# A two-helix minibinder against a DUF2508 family protein

Nonpolar side chains gain from being buried, whereas charged ones resist leaving water unless a partner awaits them. A binder has to reconcile the two at this site, where both kinds lie side by side on helices and a short loop. The target is a DUF2508 family protein from Tissierellia, possibly a single domain of it.

Target sequence: MANIIASKFKGEEKTEEQEIIESLRKAEREWKDKEEYFQYVTEPDLIDYAIYQLEASKIKYMYLLKKVKEIK

Starting binder, 80 residues: MSEREELEERLERLEEQLEQYEEMLEERREMYAEITEEIEEGPSPELLELQERIMEIIFAIEYIIFVLKRAIAGVKEELQ

Co-folded model of the target and the binder:
């Protein structure tokens, strides 16, 4: 039992490169989710908020993409 | 508020945002042109970094304008 638990934790340790790549994938999903939200937002008062979310999510994605491209 | 009134209010808000972003884009394009002229007279790492940063901002604004124009077209189609 203890060996199974230790093996599970070893399999969960990630390199810095893997963490950045996973963050990029997450950021891409979040950006696409914000694009969809903006397309269907019906409340006029929420349009400004949706635009800020689009800007933030795209900037985060582009930053992480740049970091991934720097991996050798 | 009726569905038509909600669409008209949404359209008005979208068009206000579009106007603001188009003005921002024009301002940034003017800055880019001015910096490009300075670089032609005497490049420096600082001017090149500033030029690159402004271009990144222009691309971000252009993306939002594209999204806004698509949303406006959709609302206008619904109001038809």
């Amino acid at each position: 039992m203890a060996n199974i638990i230790a093996s599970k934790f070893k399999g969960e340790e990630k390199t810095e490169e893997q963490e950045i790549i996973e963050s990029l994938r997450k950021a891409e999903r979040e950006w696409k989710d914000k694009e969809e939200y903006f397309q269907y937002v019906t409340e006029p008062d929420l349009i400004d908020y949706a635009i800020y979310q689009l800007e933030a999510s795209k900037i985060k994605y582009m930053y992480l993409l740049k970091k991934v491209k720097e991996i050798k | 508020m009726s569905e038509r009134e909600e669409l008209e209010e949404r359209l008005e808000r979208l068009e206000e945002q579009l106007e603001q972003y188009e003005e921002m884009l024009e301002e940034r394009r003017e800055m880019y042109a001015e910096i490009t002229e300075e670089i032609e007279e005497g490049p420096s790492p600082e001017l090149l970094e500033l030029q690159e940063r402004i271009m990144e901002i222009i691309f971000a604004i252009e993306y939002i304008i594209f999204v806004l124009k698509r949303a406006i077209a959709g609302v206008k189609e619904e109001l038809q």

Every structure and binding effect described here was predicted by computation, and none was measured. Each candidate carried one or more swaps in the binder and was compared with the reference, the best design up to that point. The starting binder, which had no reliable modelled pose on the target, was the initial reference.

## Helix 1 and the target surface from Phe38 to Glu55

The first candidate carried E6P in helix 1, where Glu6 had no assignable contacts. The calculation disfavored it, and the pose remained uncertain. Proline lacks a backbone NH and may have disturbed the helix, though there were no contacts to confirm an explanation.

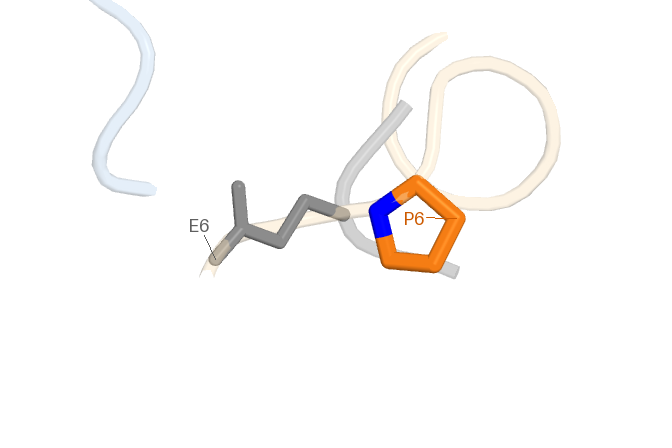
E6P, with no target residue near enough to draw; close-ups show the old side chain in gray, the new one in orange and target residues in blue. Here and below, any dashes link polar atoms that lie close in one sampled model; the text counts only contacts that most of the models share.

E6D/Q17N/E52D shortened three side chains whose partners were likewise unknown. This candidate was expected to be a far stronger binder and became the reference. In its well-defined pose, Asn17 hydrogen-bonded to target Asp48 and packed against target Ile51, while Asp6 and Asp52 made no lasting contact. A short amide plausibly suits this border between acidic and nonpolar surface, but the gain belonged to the three swaps together.

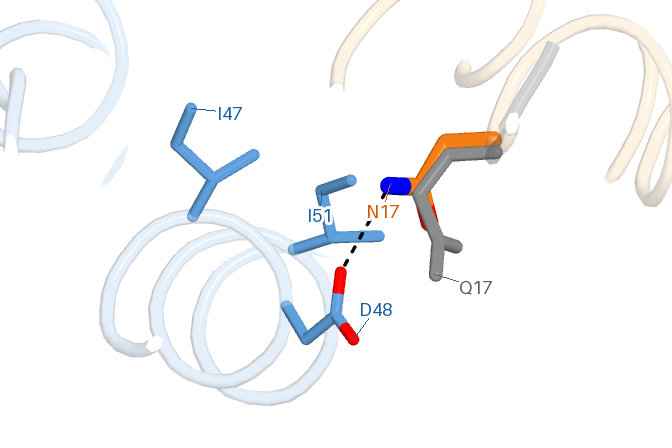
Q17N beside target Ile47, Asp48 and Ile51.

Y21W replaced a tyrosine that lay against target Ile51 and Glu55 and hydrogen-bonded to the latter. The swap was predicted to destabilize the complex severely, and no dependable pose remained. The bulkier indole probably could not reproduce both the fit and the hydrogen-bond geometry of tyrosine.

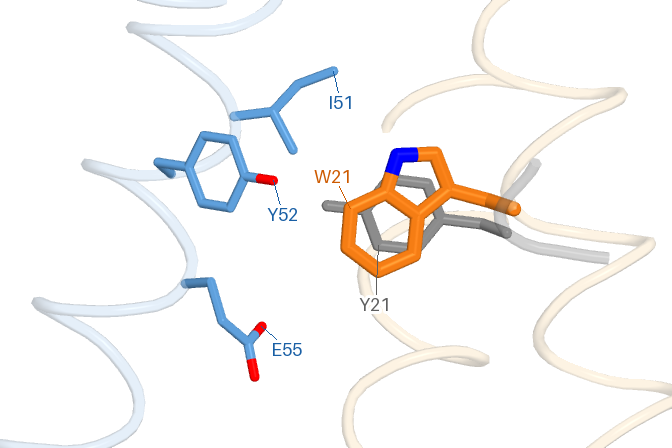
Y21W with target Ile51, Tyr52 and Glu55.

R13T changed an arginine that only grazed target Pro44 and Ile47. The calculation strongly disfavored it, and the binder's placement became uncertain. Such faint contacts did not explain so large a loss, although a long, positive side chain might matter near the target's acidic residues.

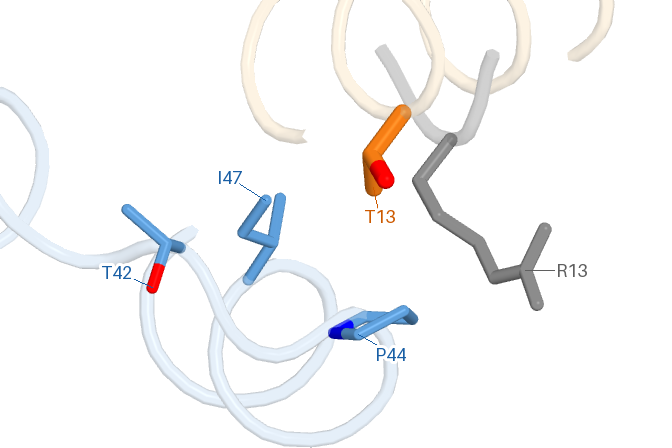
R13T near target Thr42, Pro44 and Ile47.

R10Q/Y21K/V67Q/L68I altered both helices. Arg10 had hydrogen-bonded to the target backbone at Gln39 and Val41, and Tyr21 had engaged Ile51 and Glu55. On helix 2, Val67 had rested on target Phe38 and Leu54, and Leu68 had brushed Phe38 and Ile51. The candidate was expected to be a much weaker binder and could not be placed reliably. Losing the ring at position 21 may have contributed, but no single swap could be blamed.

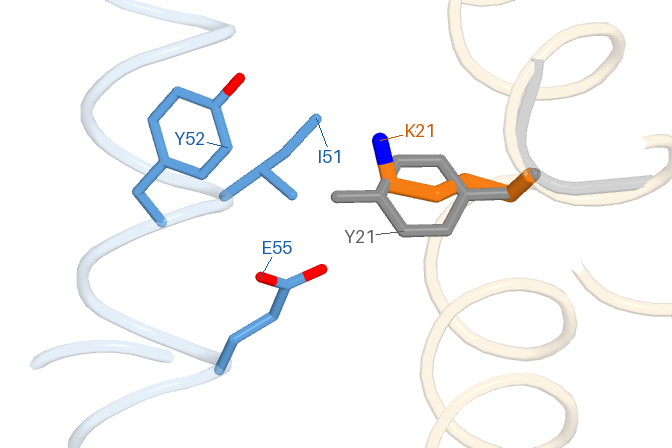
Y21K overlaid on the reference pose, with target Ile51, Tyr52 and Glu55.

R10Q was then made alone, at the arginine that bonded to the backbone of target Gln39 and Val41. It was predicted to destabilize the complex, though less than the four swaps together, and again the pose was unresolved. A shorter side chain ending in a polar amide may have offered the target's loop too little reach or nonpolar surface.

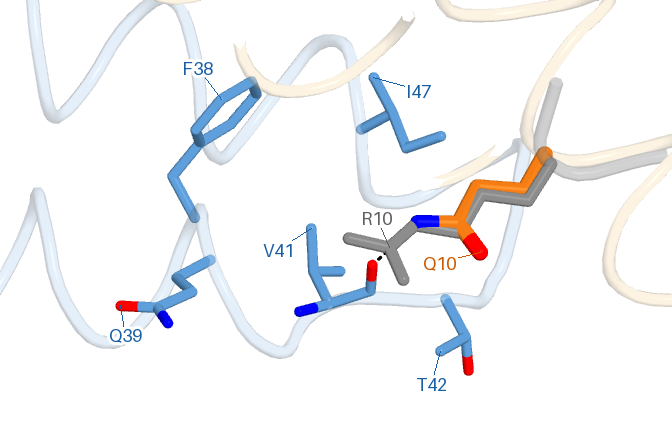
R10Q among target Phe38, Gln39, Val41, Thr42 and Ile47.

R13A cut back the arginine that lightly touched target Pro44 and Ile47. Predicted binding was far weaker, with no trustworthy pose. Alanine favors helices, so the shared failure of alanine and threonine suggested that something specific to arginine had been lost.

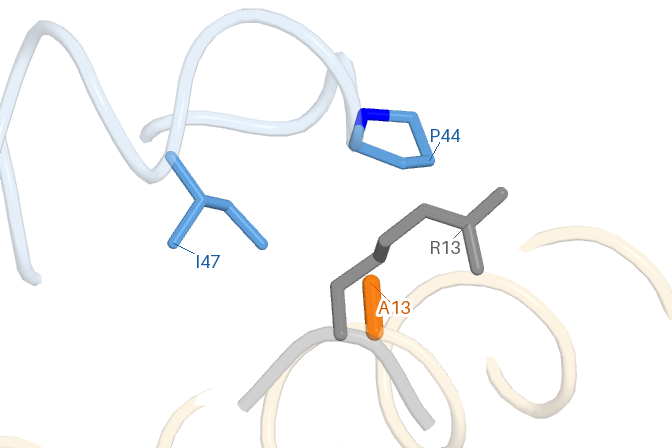
R13A next to target Pro44 and Ile47.

## Positions 59, 13 and 56, across the two helices

F59D put an acid on helix 2 in place of a phenylalanine with no persistent target contact. The calculation favored this candidate, which became the reference. Asp59 had no persistent contact either, so the contacts left the gain unexplained. Removing an exposed ring or adding negative charge near target Lys58 might have helped.

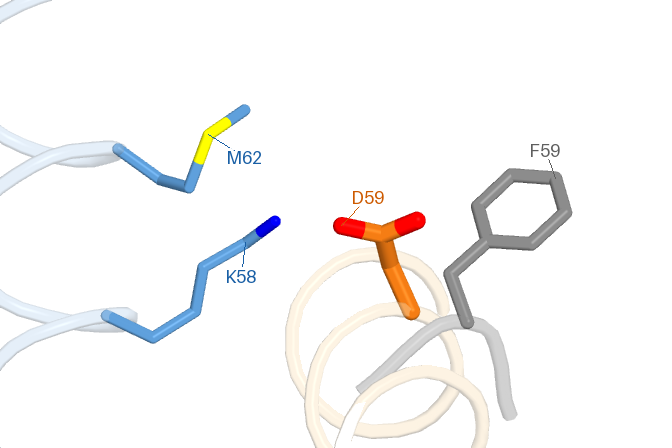
F59D near target Lys58 and Met62.

R13A was repeated in this new reference, where Arg13 formed salt bridges with target Asp45 and Asp48, hydrogen-bonded to the Pro44 backbone and packed against Ile47. Once more the candidate was expected to be a much weaker binder. It did keep a pose, but Ala13 touched only Pro44, and binder Glu9 lost its contact with that proline. Arginine apparently supplied both a charge for the aspartates and a long stem for the isoleucine.

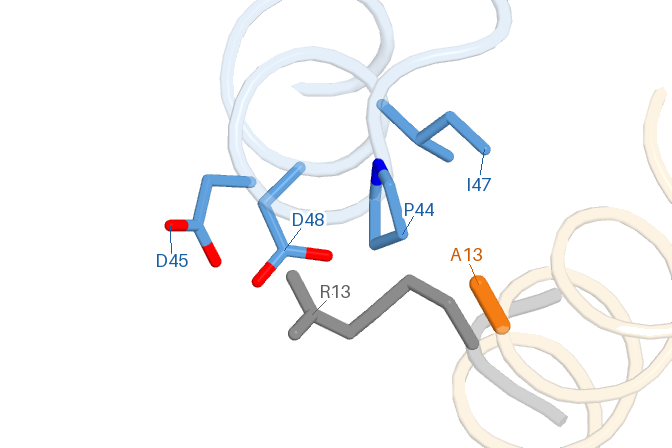
R13A with target Pro44, Asp45, Ile47 and Asp48.

E56I replaced a glutamate that was salt-bridged to target Lys66. The swap was predicted to stabilize the complex greatly and was carried forward. Ile56 packed against target Met62, while binder Glu49 took over the salt bridge and binder Asp52 also met Lys66; binder Val67 lost contact with target Leu54. The binder probably gained nonpolar burial cheaply because another acid could satisfy the lysine.

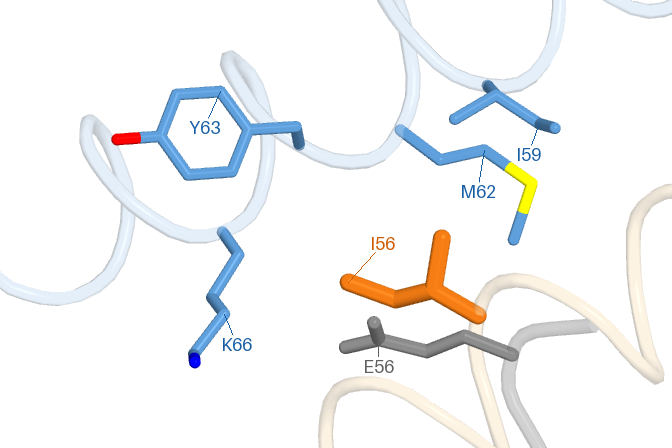
E56I facing target Ile59, Met62, Tyr63 and Lys66.

## The face of helix 1 and the target's loop

L14F/N17Q/Y21H/E49F changed four contacting residues. Leu14 had packed against target Phe38 and Ile47, Asn17 had met Asp48 and Ile51, Tyr21 had met Ile51 and Glu55, and Glu49 had paired with Lys66. Predicted binding was essentially unchanged, so the reference stayed.

Phe14 kept leucine's partners, and Gln17 kept asparagine's while adding a hydrogen bond and packing with target Tyr52. His21 retained only the hydrogen bond to Glu55, Phe49 found no steady partner, and binder Arg10 lost its bond to the target's Val41 backbone. Gains and losses may have cancelled.

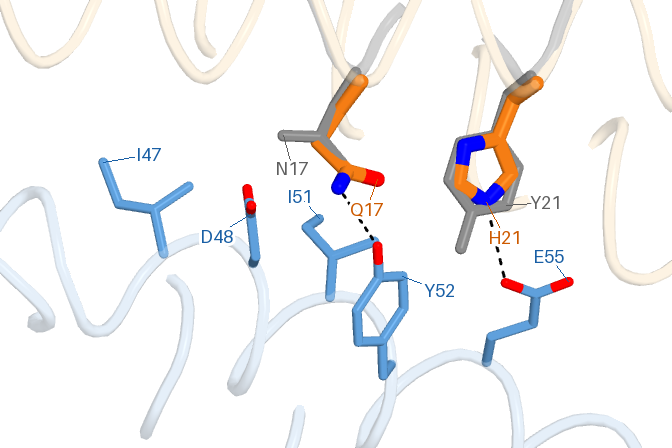
N17Q/Y21H with target Ile47, Asp48, Ile51, Tyr52 and Glu55.

D6K/E9K/R10M/E49D mostly concerned the start of helix 1. Asp6 had skimmed target Pro44, and Glu9 had packed against it while sitting close to the like-charged Asp45. Arg10 had bonded to the Val41 backbone and leaned on Ile47, and Glu49 had paired with Lys66. This candidate was expected to be a stronger binder and became the reference.

Lys6 lightly touched target Thr42, Glu43 and Pro44, and Lys9 kept the Pro44 contact, although binder Arg13 lost its own. Met10 spread over target Thr42, Pro44 and Ile47, and Asp49 preserved the salt bridge. Relief of repulsion and better nonpolar packing were both plausible causes, but neither was isolated. The backbone hydrogen bond from position 10 was evidently dispensable in this setting.

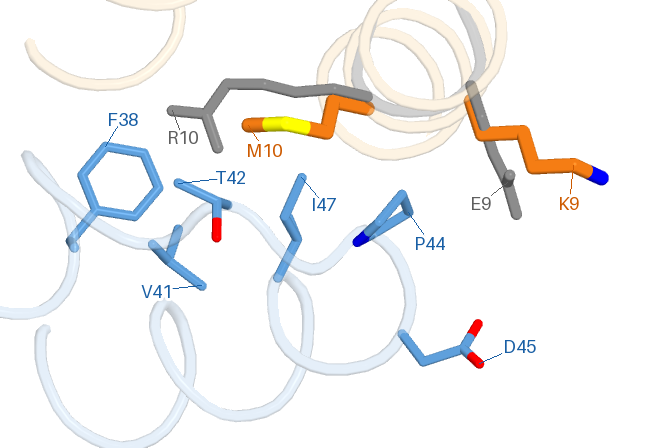
R10M/E9K with target Phe38, Val41, Thr42, Pro44, Asp45 and Ile47.

L14Y enlarged the leucine lying against target Phe38 and Ile47. The calculation was about indifferent, and the swap was not kept. Tyr14 touched the same two residues, as phenylalanine had, suggesting that this patch accepted a ring without rewarding it.

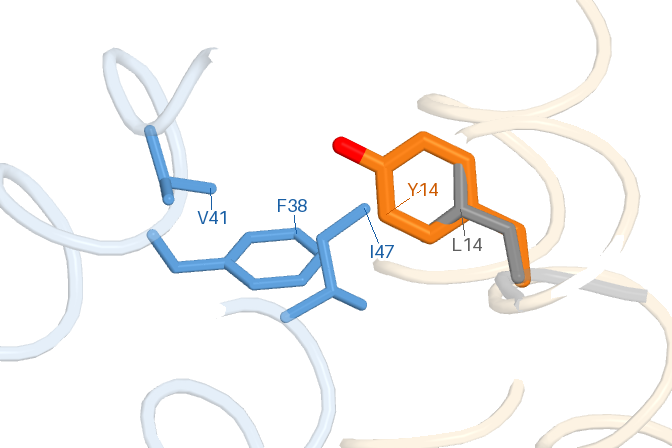
L14Y beside target Phe38, Val41 and Ile47.

## Where the helices meet target Phe38, Ile51 and Leu54

K6L/Y21E/I64V/L68F replaced the lysine that skimmed target Thr42 to Pro44 and the tyrosine engaging Ile51 and Glu55. It also changed Ile64, which lay against target Leu54 and Glu55, and Leu68, which lay against Ile51. The set was predicted to destabilize the complex heavily and left no credible pose. Glu21 would have faced target Glu55 with a like charge, a reasonable suspect, although the other swaps could also have spoiled the packing.

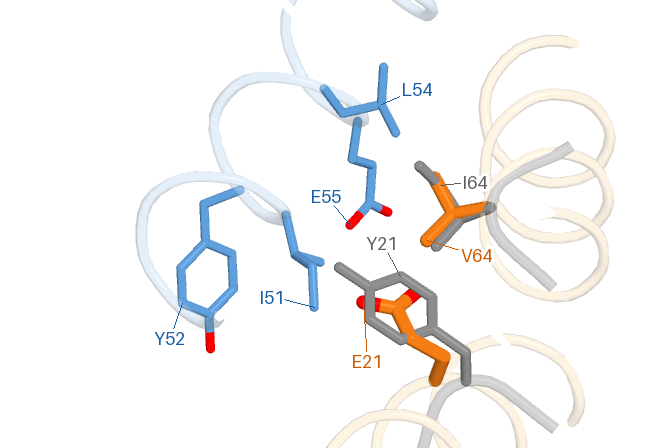
Y21E/I64V with target Ile51, Tyr52, Leu54 and Glu55.

V67K introduced a charge where valine had rested on target Phe38. Expected binding stayed about the same, and the reference was retained. Lys67 packed against target Glu35 and formed a salt bridge with it, and binder Tyr63 also gained packing there. The new ion pair may only have repaid the lost contact with Phe38.

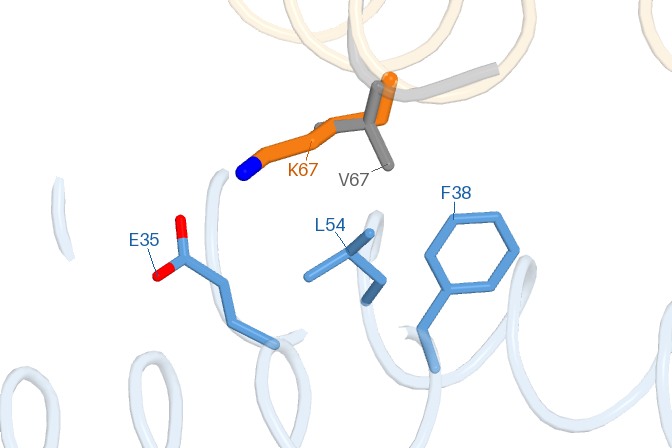
V67K near target Glu35, Phe38 and Leu54.

R13N/N17K/V67F changed the arginine and asparagine that both bonded to target Asp48 while touching Ile47 and Ile51, respectively, along with the valine on Phe38. The calculation disfavored the combination. Asn13 made only a hydrogen bond to the target's Pro44 backbone. Lys17 salt-bridged to Asp48 and bonded to Tyr52 but left Ile51, while Phe67 covered Glu35 and Phe38, and binder Tyr63 gained packing on Glu35. Given the earlier single swaps, losing Arg13 was the likeliest cost, which a positive charge at position 17 apparently did not recover.

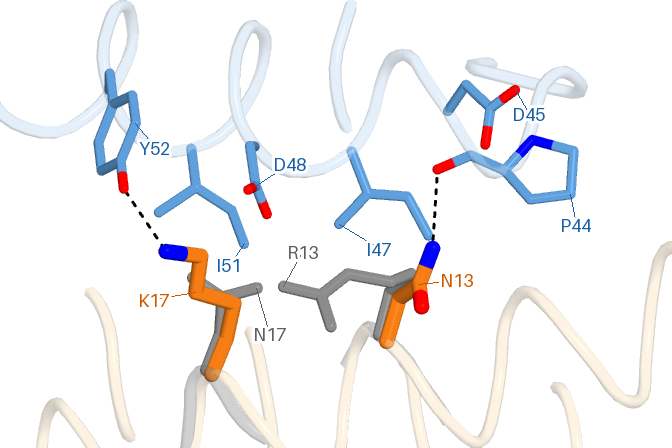
N17K/R13N with target Pro44, Asp45, Ile47, Asp48, Ile51 and Tyr52.

## The whole interface

The best design overall was the reference produced by D6K/E9K/R10M/E49D, which differed from the start by E6K/E9K/R10M/Q17N/E49D/E52D/E56I/F59D. It had a confidently modelled interface and was expected to be a far stronger binder than the starting design.

Final binder: MSEREKLEKMLERLEENLEQYEEMLEERREMYAEITEEIEEGPSPELLDLQDRIMIIIDAIEYIIFVLKRAIAGVKEELQ

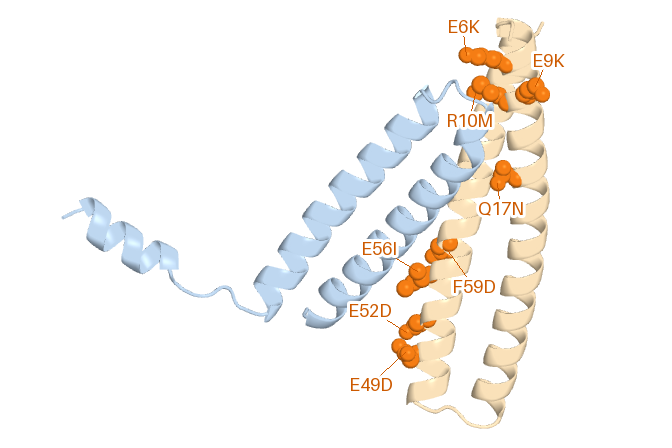
The final complex, with the target in pale blue, the binder in pale orange and side chains that differ from the start as orange spheres.

On helix 1, the predictions favored arginine at position 13, reaching target Asp48 across Ile47, and a hydrogen-bonding ring at 21, with tyrosine serving both Ile51 and Glu55. An amide at 17 suited target Asp48, and leucine at 14 was enough for Phe38 and Ile47. Near the target's loop, lysines at 6 and 9 and methionine at 10 were favored as part of a group.

On helix 2, the predictions favored nonpolar isoleucine at 56 against target Met62, and aspartate over phenylalanine at 59; an acid at 49 paired with target Lys66. Binder Tyr63 hydrogen-bonded to target Trp31 and Glu35 and packed against Trp31, Leu54 and Lys58, though it was never varied. The binder's Ala60, Ile64, Val67, Leu68 and Ala71 completed the nonpolar cover over target Ile59, Leu54, Ile51 and Phe38.

The calculations argued against shortening Arg13, and against proline at 6, glutamine at 10 or tryptophan at 21. Charged residues at 21 were also suspect, although they appeared only in combinations. Extra bulk at 14 and a salt bridge from 67 brought no predicted benefit.